Substitutions in a minibinder against a LeuA allosteric domain

The target is a Chitinophagaceae protein containing the allosteric (dimerisation) domain of 2-isopropylmalate synthase, LeuA.

Target sequence: MKNSYLMHIDEQTTQGIPLEDISFLSSFKANLLEELLEEISVVEVTLSNPGSNEVAALIKVGAQSGEYTGYSVAIRWEAAIAKAFESIRYHIDLIANSPVKENIN

Starting binder: LLFFLYKGMDKESKKKLSKAEREAKEAIANGKTLFSASFIIRIRDPKGKIFTFLFVFSYFLDEDGNEVLRLKFYKLPN

Predicted starting complex, target first:
Amino acid sequence: MKNSYLMHIDEQTTQGIPLEDISFLSSFKANLLEELLEEISVVEVTLSNPGSNEVAALIKVGAQSGEYTGYSVAIRWEAAIAKAFESIRYHIDLIANSPVKENIN
Amino acid sequence: LLFFLYKGMDKESKKKLSKAEREAKEAIANGKTLFSASFIIRIRDPKGKIFTFLFVFSYFLDEDGNEVLRLKFYKLPN
Repeated sequence: MKNSYLMHIDEQTTQGIPLEDISFLSSFKANLLEELLEEISVVEVTLSNPGSNEVAALIKVGAQSGEYTGYSVAIRWEAAIAKAFESIRYHIDLIANSPVKENIN
Repeated sequence: LLFFLYKGMDKESKKKLSKAEREAKEAIANGKTLFSASFIIRIRDPKGKIFTFLFVFSYFLDEDGNEVLRLKFYKLPN
């Protein structure tokens, strides 16, 4: 049976978003950040209108080095979460790859 | 992208989240503007390592009537 896993959200239905799928995606993306950030201890994910076609995601990650924040708007909650985490990753990668200002933080 | 259905979350944790989701939907249907729950979940990463978190879930309507869902994961030892 396809998609009994609650991950396949059709934008047209805008039906409820299962907590376990949101929790899984958020934890998975946060775990990937542990390759770049040391000792992540807290992750906060805030979604506005997660069942709509205009979802805002605000993500805060607390790590040894400090707090990182990512923000996005997308047409579905999966994309909003993914883009907000990628915003955090992109900024970390830019800092790590800056030959002139690598210690600015 | 890859939204994988790993065995990241064990059955007990999935049941807790499913129950919380049902309770949140019922609270909204009954006109409540706030619901919150917290519990411990376990998540397996792709390498097979298990992480334990305190999960805090909040649902509310903001000033403009937007539905806001907030999840907090606090990593626990072991």

All structures here, and all judgments of whether binding rises, falls or holds, are computed rather than measured.

Problem: The starting binder is the first template, the best design so far. With N66K and F73Y, is it predicted to retain, exceed or fall short of its original binding?

Solution: It falls far short, and the model cannot place it reliably. Both positions lie on the binder's third strand. In the template, N66 hydrogen-bonds to target N49, while F73 rests against target S23, S26 and V43. Tyrosine's hydroxyl may fit that site poorly, but the loss of N66 could also be responsible.

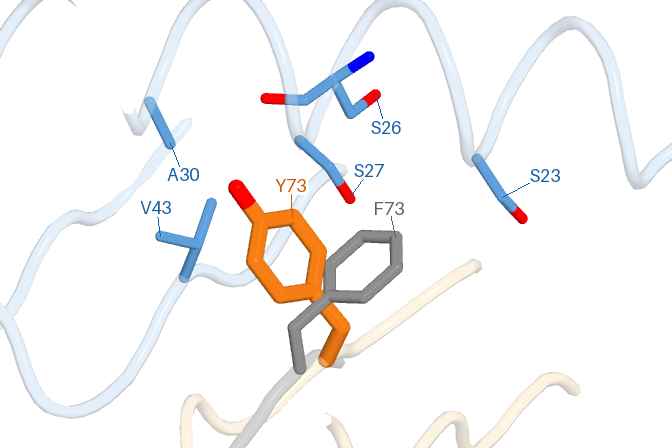
F73Y overlaid on the template's pose near target S23, S26 and V43, with the old side chain gray, the new one orange and target residues blue. Throughout, dashed lines are the polar contacts of just the one model drawn; some don't hold up in repeat predictions, and the text doesn't count them.

Problem: Do L2H and K14R make the binder stick better to the target?

Solution: Yes, predicted binding improves, and this variant becomes the template. On the binder's first helix, K14 only lay against target E20, whereas R14 adds a salt bridge as the pose shifts. Loop residue 2 gives up a faint touch on target F28. Arginine's broad charged tip plausibly explains the gain, though neither substitution is tested alone.

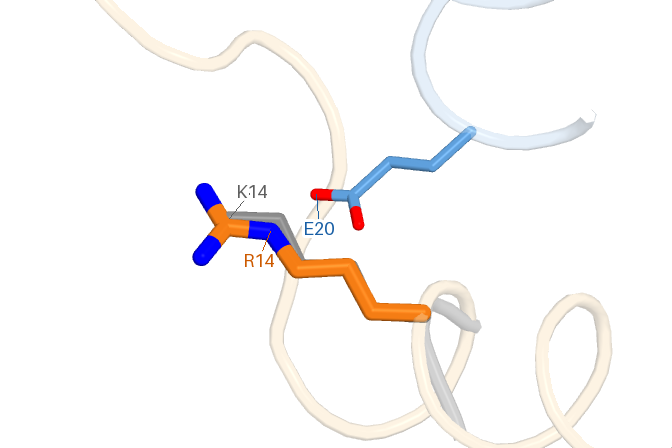
K14R beside target E20.

Problem: Good or bad for binding: F4L, E21I and F55L?

Solution: Neither, by prediction, so the template stays. The binder shifts, and its loop residue 4 trades target F24 for L37. On the first helix, I21 meets target I22, while L55 on the second strand loses a marginal contact with target S23. Binder R14 also leaves target E20, so new nonpolar contacts may be offsetting the lost ones.

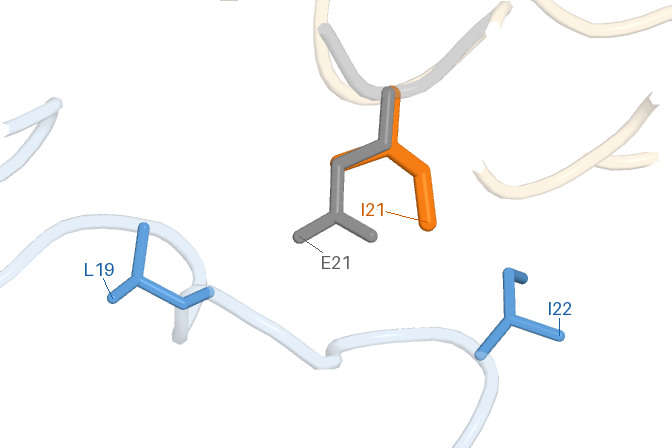
E21I near target L19 and I22, with the old binder overlaid on the new pose.

Problem: Is binding preserved, improved or reduced following E21M and K72D?

Solution: Predicted binding is greatly reduced, with no dependable pose. Binder E21 only grazes target Q15 through L19, but K72, on the third strand, forms a salt bridge with target E44. Aspartate would set one negative charge against another, making K72D the likelier cause.

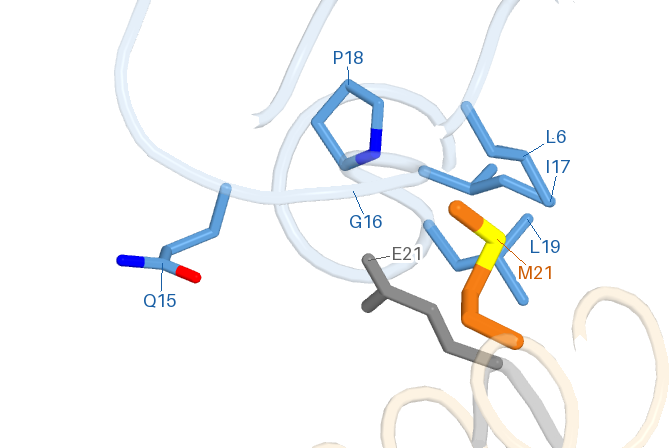
E21M overlaid on the template's pose near target Q15 through L19.

Problem: Do R14N, E67K and L71K make the binder–target association less stable?

Solution: Yes, far less stable in the prediction, which settles on no clear pose. Asparagine cannot keep binder R14's salt bridge to target E20. On the third strand, E67 contacts target S4, Y5 and N49, and L71 nestles against target I22 and S23. Burying lysine in that leucine's place is probably costly, although the three effects cannot be separated.

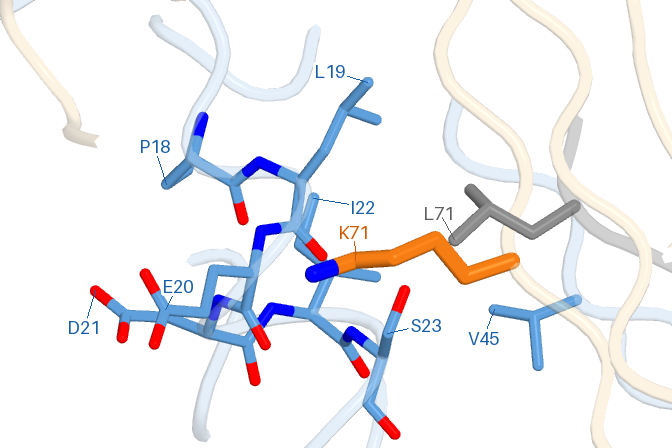
L71K overlaid on the template's pose near target L19, I22, S23 and V45.

Problem: What is the expected binding outcome of R14Y and Y59V?

Solution: Probably diminished binding. Binder Y14 still lies against target E20 but has no charge for a salt bridge. On the second strand, V59 loses tyrosine's slight touch on target S4, and binder F3 also leaves target F28. The missing charge pair is a reasonable suspect.

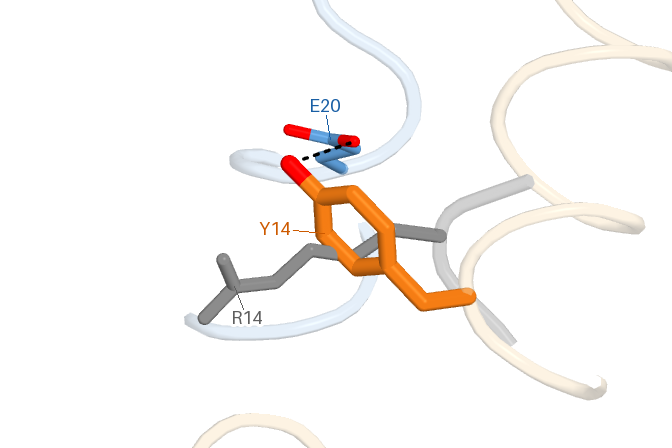
R14Y beside target E20.

Problem: Determine whether the variant with K25Q and K72V retains, exceeds or falls short of the template's binding.

Solution: It is predicted to fall far short, and it docks differently. Binder V72 still touches target E44, but without the salt bridge. On the first helix, Q25 loses lysine's light contact with target G16. This again suggests that position 72 needs its positive charge, though K25Q may contribute.

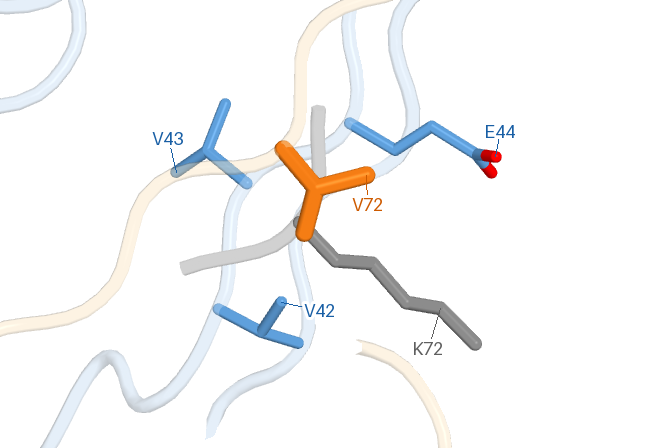
K72V near target V42, V43 and E44.

Problem: Would D45I and N66T help the binder hold on to the target?

Solution: No, predicted binding is much worse. Binder D45, on the first strand, hydrogen-bonds to target N31, and N66 does the same with target N49. Both bonds vanish, leaving I45 against target F28 and T66 against target S48. The pose shifts and binder R14 loses target E20. The new packing apparently cannot replace these polar links.

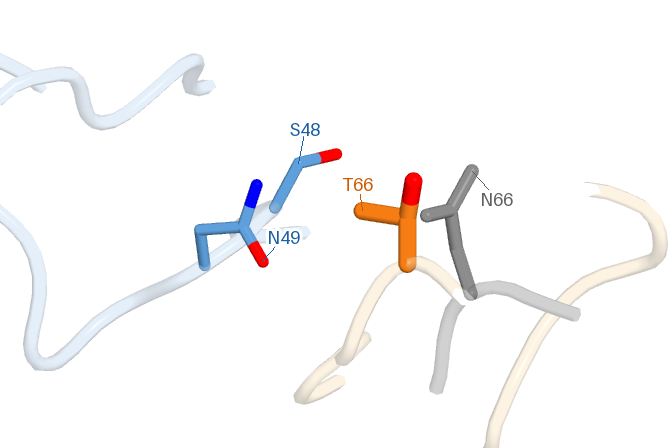
N66T near target S48 and N49.

Problem: Are L17K and K25Q good or bad for binding?

Solution: Very bad, according to the model, which finds no convincing pose. Binder L17, on the first helix, covers target L19 and E20, and lysine would bring a charge up to that greasy leucine. However, K25Q has now appeared in two much poorer variants, so it cannot be dismissed despite K25's slight contact.

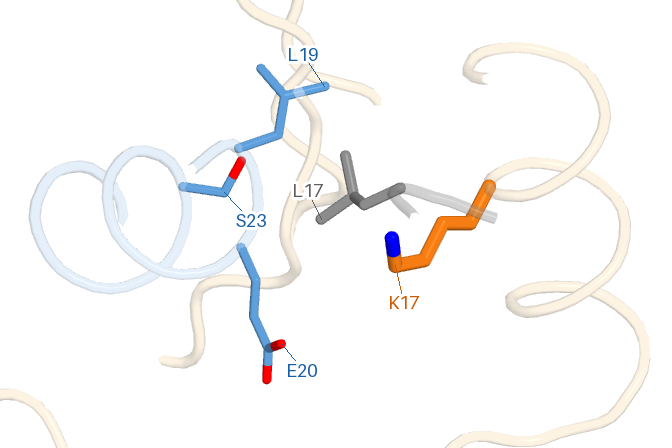
L17K overlaid on the template's pose near target L19, E20 and S23.

Problem: Do A29S and F73Y preserve, improve or reduce binding?

Solution: They sharply reduce predicted binding, leaving the pose uncertain. Binder A29, on the first helix, touches target M1, while F73 sits against target S23, S26 and V43. F73Y has now fared badly with two different partners, which suggests, without proving, that this site disfavors the added hydroxyl.

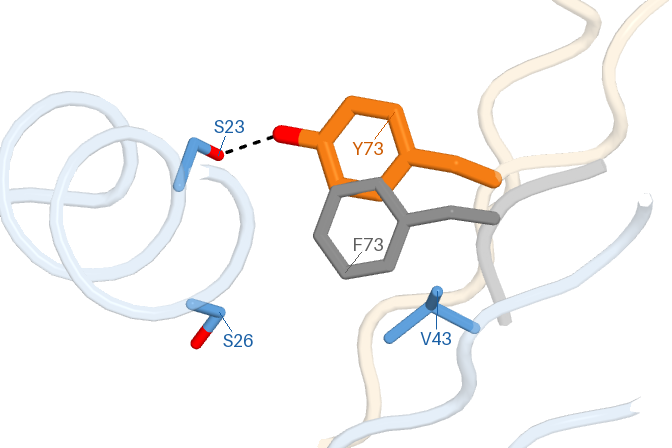
F73Y near target S23, S26 and V43.

Problem: Does association become less stable with G8F and K72W?

Solution: Yes, it is predicted to be much less stable, and no reliable complex emerges. Binder G8, in a loop, only brushes target F24, and phenylalanine adds considerable bulk there. Tryptophan at 72 cannot form the salt bridge to target E44, the loss shared by every replacement tried for this lysine.

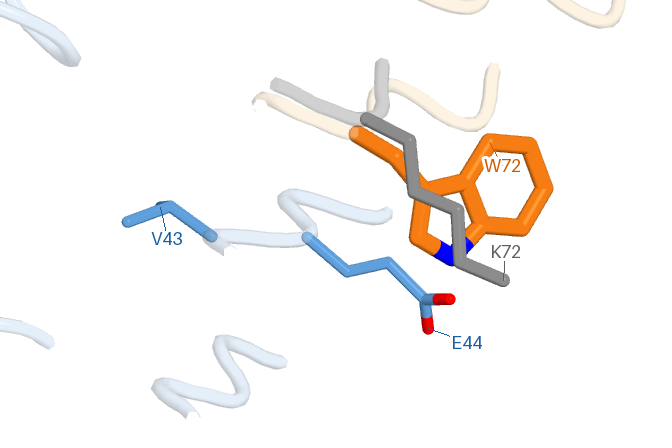
K72W overlaid on the template's pose near target V43 and E44.

Problem: What should be expected of Y6F and E21R?

Solution: Probably weaker binding. In the binder's loop, F6 reaches target F24 and F28, where tyrosine had no lasting contact. R21 settles against target I17 and L19, and binder Y59 also gains I17. These added contacts do not explain the decline.

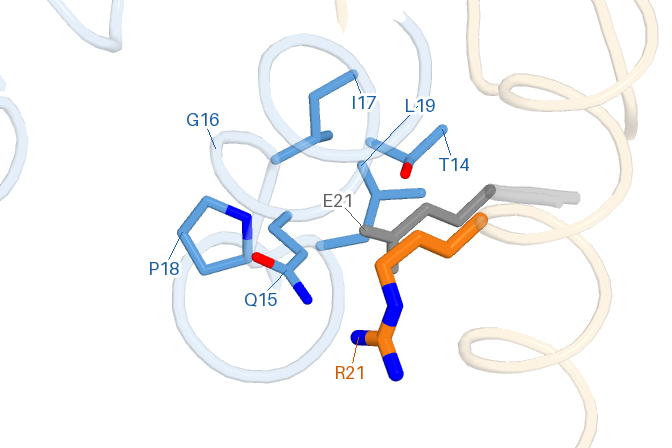
E21R near target Q15 through L19.

Problem: With Y59F and E67G, does the binder retain, exceed or fall short of the template's binding?

Solution: It falls far short in the prediction. Binder F59 gains target I17. G67 keeps a backbone hydrogen bond to target N49 but loses glutamate's contacts with target S4 and Y5. The pose shifts, and binder R14 parts from target E20. Flexible glycine may loosen the third strand, though its effect is not isolated.

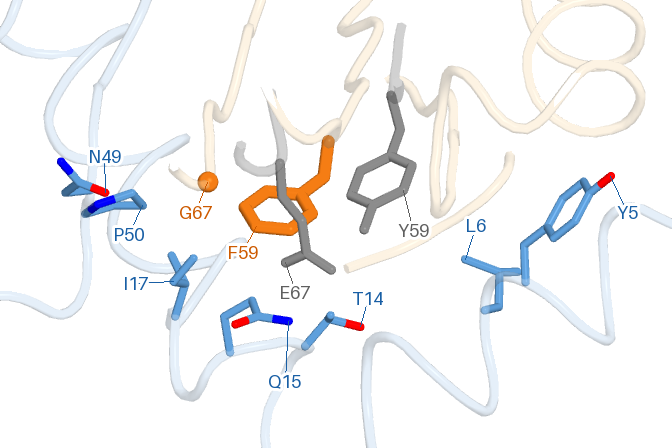
E67G and Y59F near target Y5, I17 and N49.

Problem: Does the binder stick better with E21G and K25I?

Solution: Yes, predicted binding improves, and both substitutions enter the template. The old side chains on the binder's first helix only skimmed the target. Now G21 forms a backbone hydrogen bond with target I17, and I25 packs against target I9, G16 and I17. Glycine probably lets the helix come closer while isoleucine supplies a nonpolar surface, but the credit belongs to the pair.

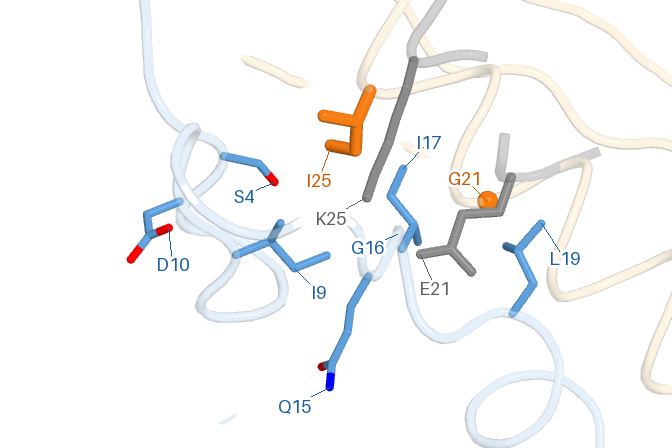
K25I and E21G near target I9, G16 and I17.

Problem: Good or bad for binding: S18Y and E67K?

Solution: Neither, as modelled, and the template is kept. Position 18, on the binder's first helix, scarcely reaches target E20 with either side chain. K67 gives up glutamate's contacts with target S4, Y5 and L6 but hydrogen-bonds through the backbone to target N49. Glutamate therefore seems dispensable in this template.

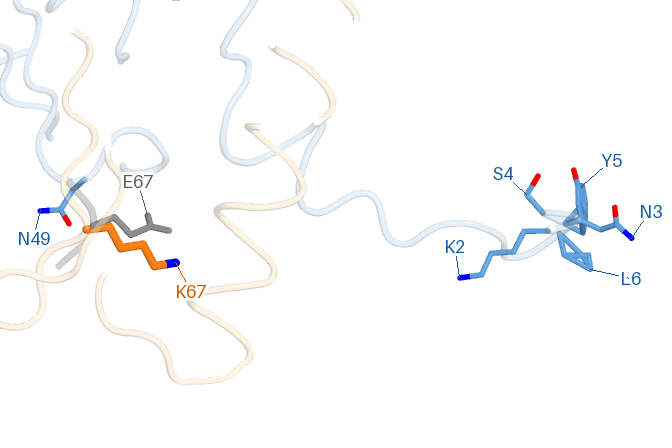
E67K near target S4, Y5, L6 and N49.

Problem: Is binding preserved, improved or reduced by S18R and G21D?

Solution: It is predicted to be greatly reduced, with no trustworthy pose. Binder S18 has little contact to lose, whereas G21 bonds to the backbone of target I17. Aspartate puts bulk and charge into that close approach and is the likelier cause, although R18 may play a part.

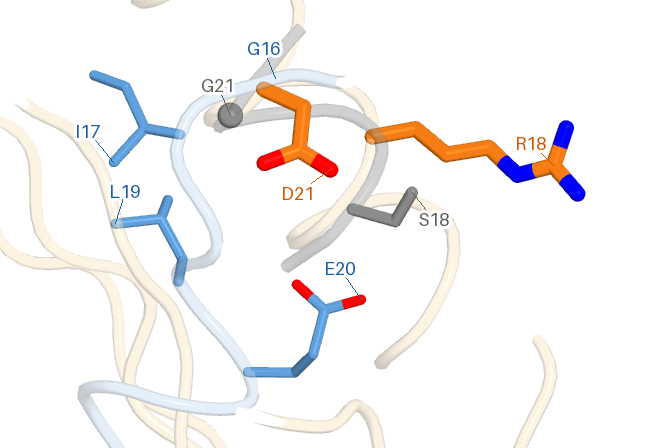
G21D and S18R overlaid on the template's pose near target I17, L19 and E20.

Problem: Do S18V and G65F destabilize the association?

Solution: No, predicted stability is about the same, and neither is carried forward. Binder V18 only grazes target E20, as serine did, and position 65 on the third strand makes no steady contact before or after. A few contacts change elsewhere, but both positions appear peripheral.

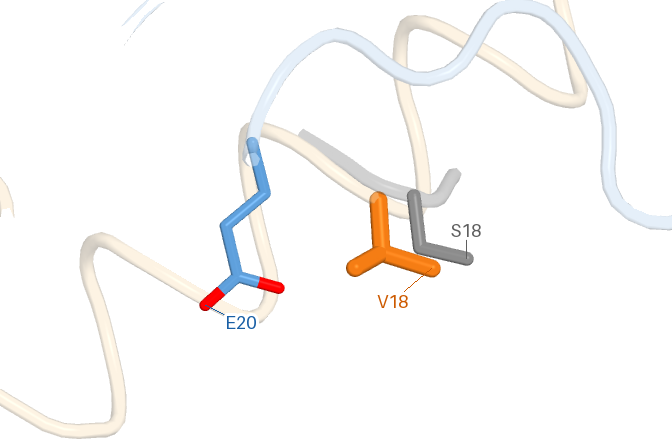
S18V beside target E20.

Problem: What is the expected binding outcome of G8P, P46K and F57L?

Solution: Probably improved binding, and all three join the template. Binder P8 packs against target F24, which glycine hardly reached. K46, in another loop, keeps proline's contact with target F28, and L57 on the second strand keeps phenylalanine's contact with target L19. Proline at 8 may help by adding nonpolar surface and stiffening its loop, but no step tests it alone.

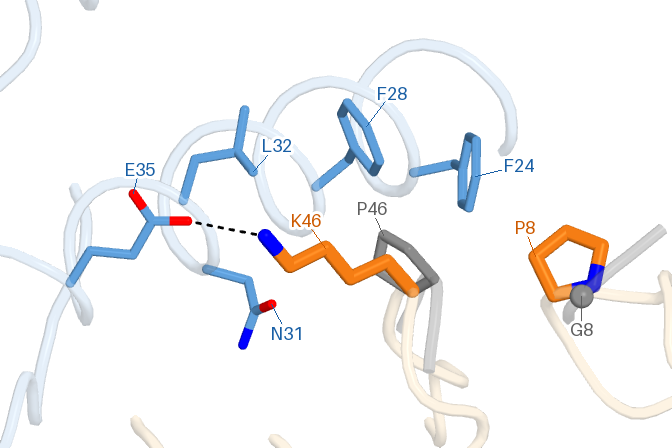
P46K and G8P near target F24 and F28.

This template is the best design overall, with a confidently modelled interface and predicted binding far better than the start. It carries L2H, G8P, K14R, E21G, K25I, P46K and F57L.

Final binder: LHFFLYKPMDKESRKKLSKAGREAIEAIANGKTLFSASFIIRIRDKKGKIFTFLFVLSYFLDEDGNEVLRLKFYKLPN

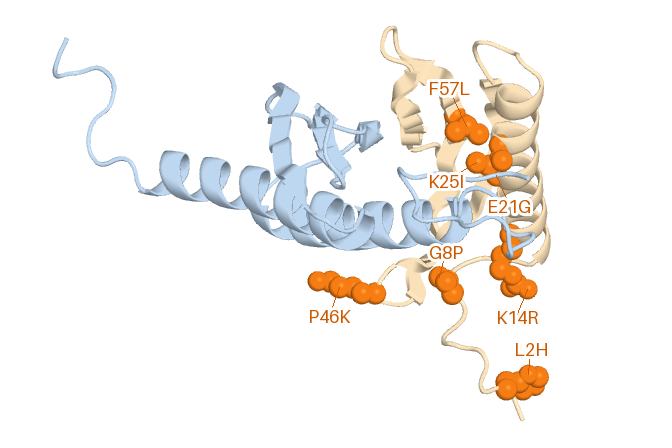
The whole final complex, with the target pale blue, the binder pale orange and side chains that differ from the start as orange spheres.

The predictions favor a binder whose third strand pairs, through the backbones of L69, L71, F73 and K75, with target L47, V45, V43 and S41. Along it they favor nonpolar side chains at 69, 71 and 73, lysines at 72 and 75 facing target E44 and E34, and R70 hydrogen-bonded to target T46.

They also favor nonpolar cover for target I17, L19 and F24, supplied by binder P8, M9, L17, I25, F55 and L57, with glycine at 21 allowing a close approach. Arginine suits binder position 14 beside target E20, although the final model shows packing there without the salt bridge.

The changes to avoid, each inferred from combined substitutions, are removing the positive charge at binder 72, putting charge at 17 or 71, and introducing tyrosine at 73, aspartate at 21, glutamine at 25 or glycine at 67. Losing the hydrogen bonds of binder D45 and N66 also looks unfavorable.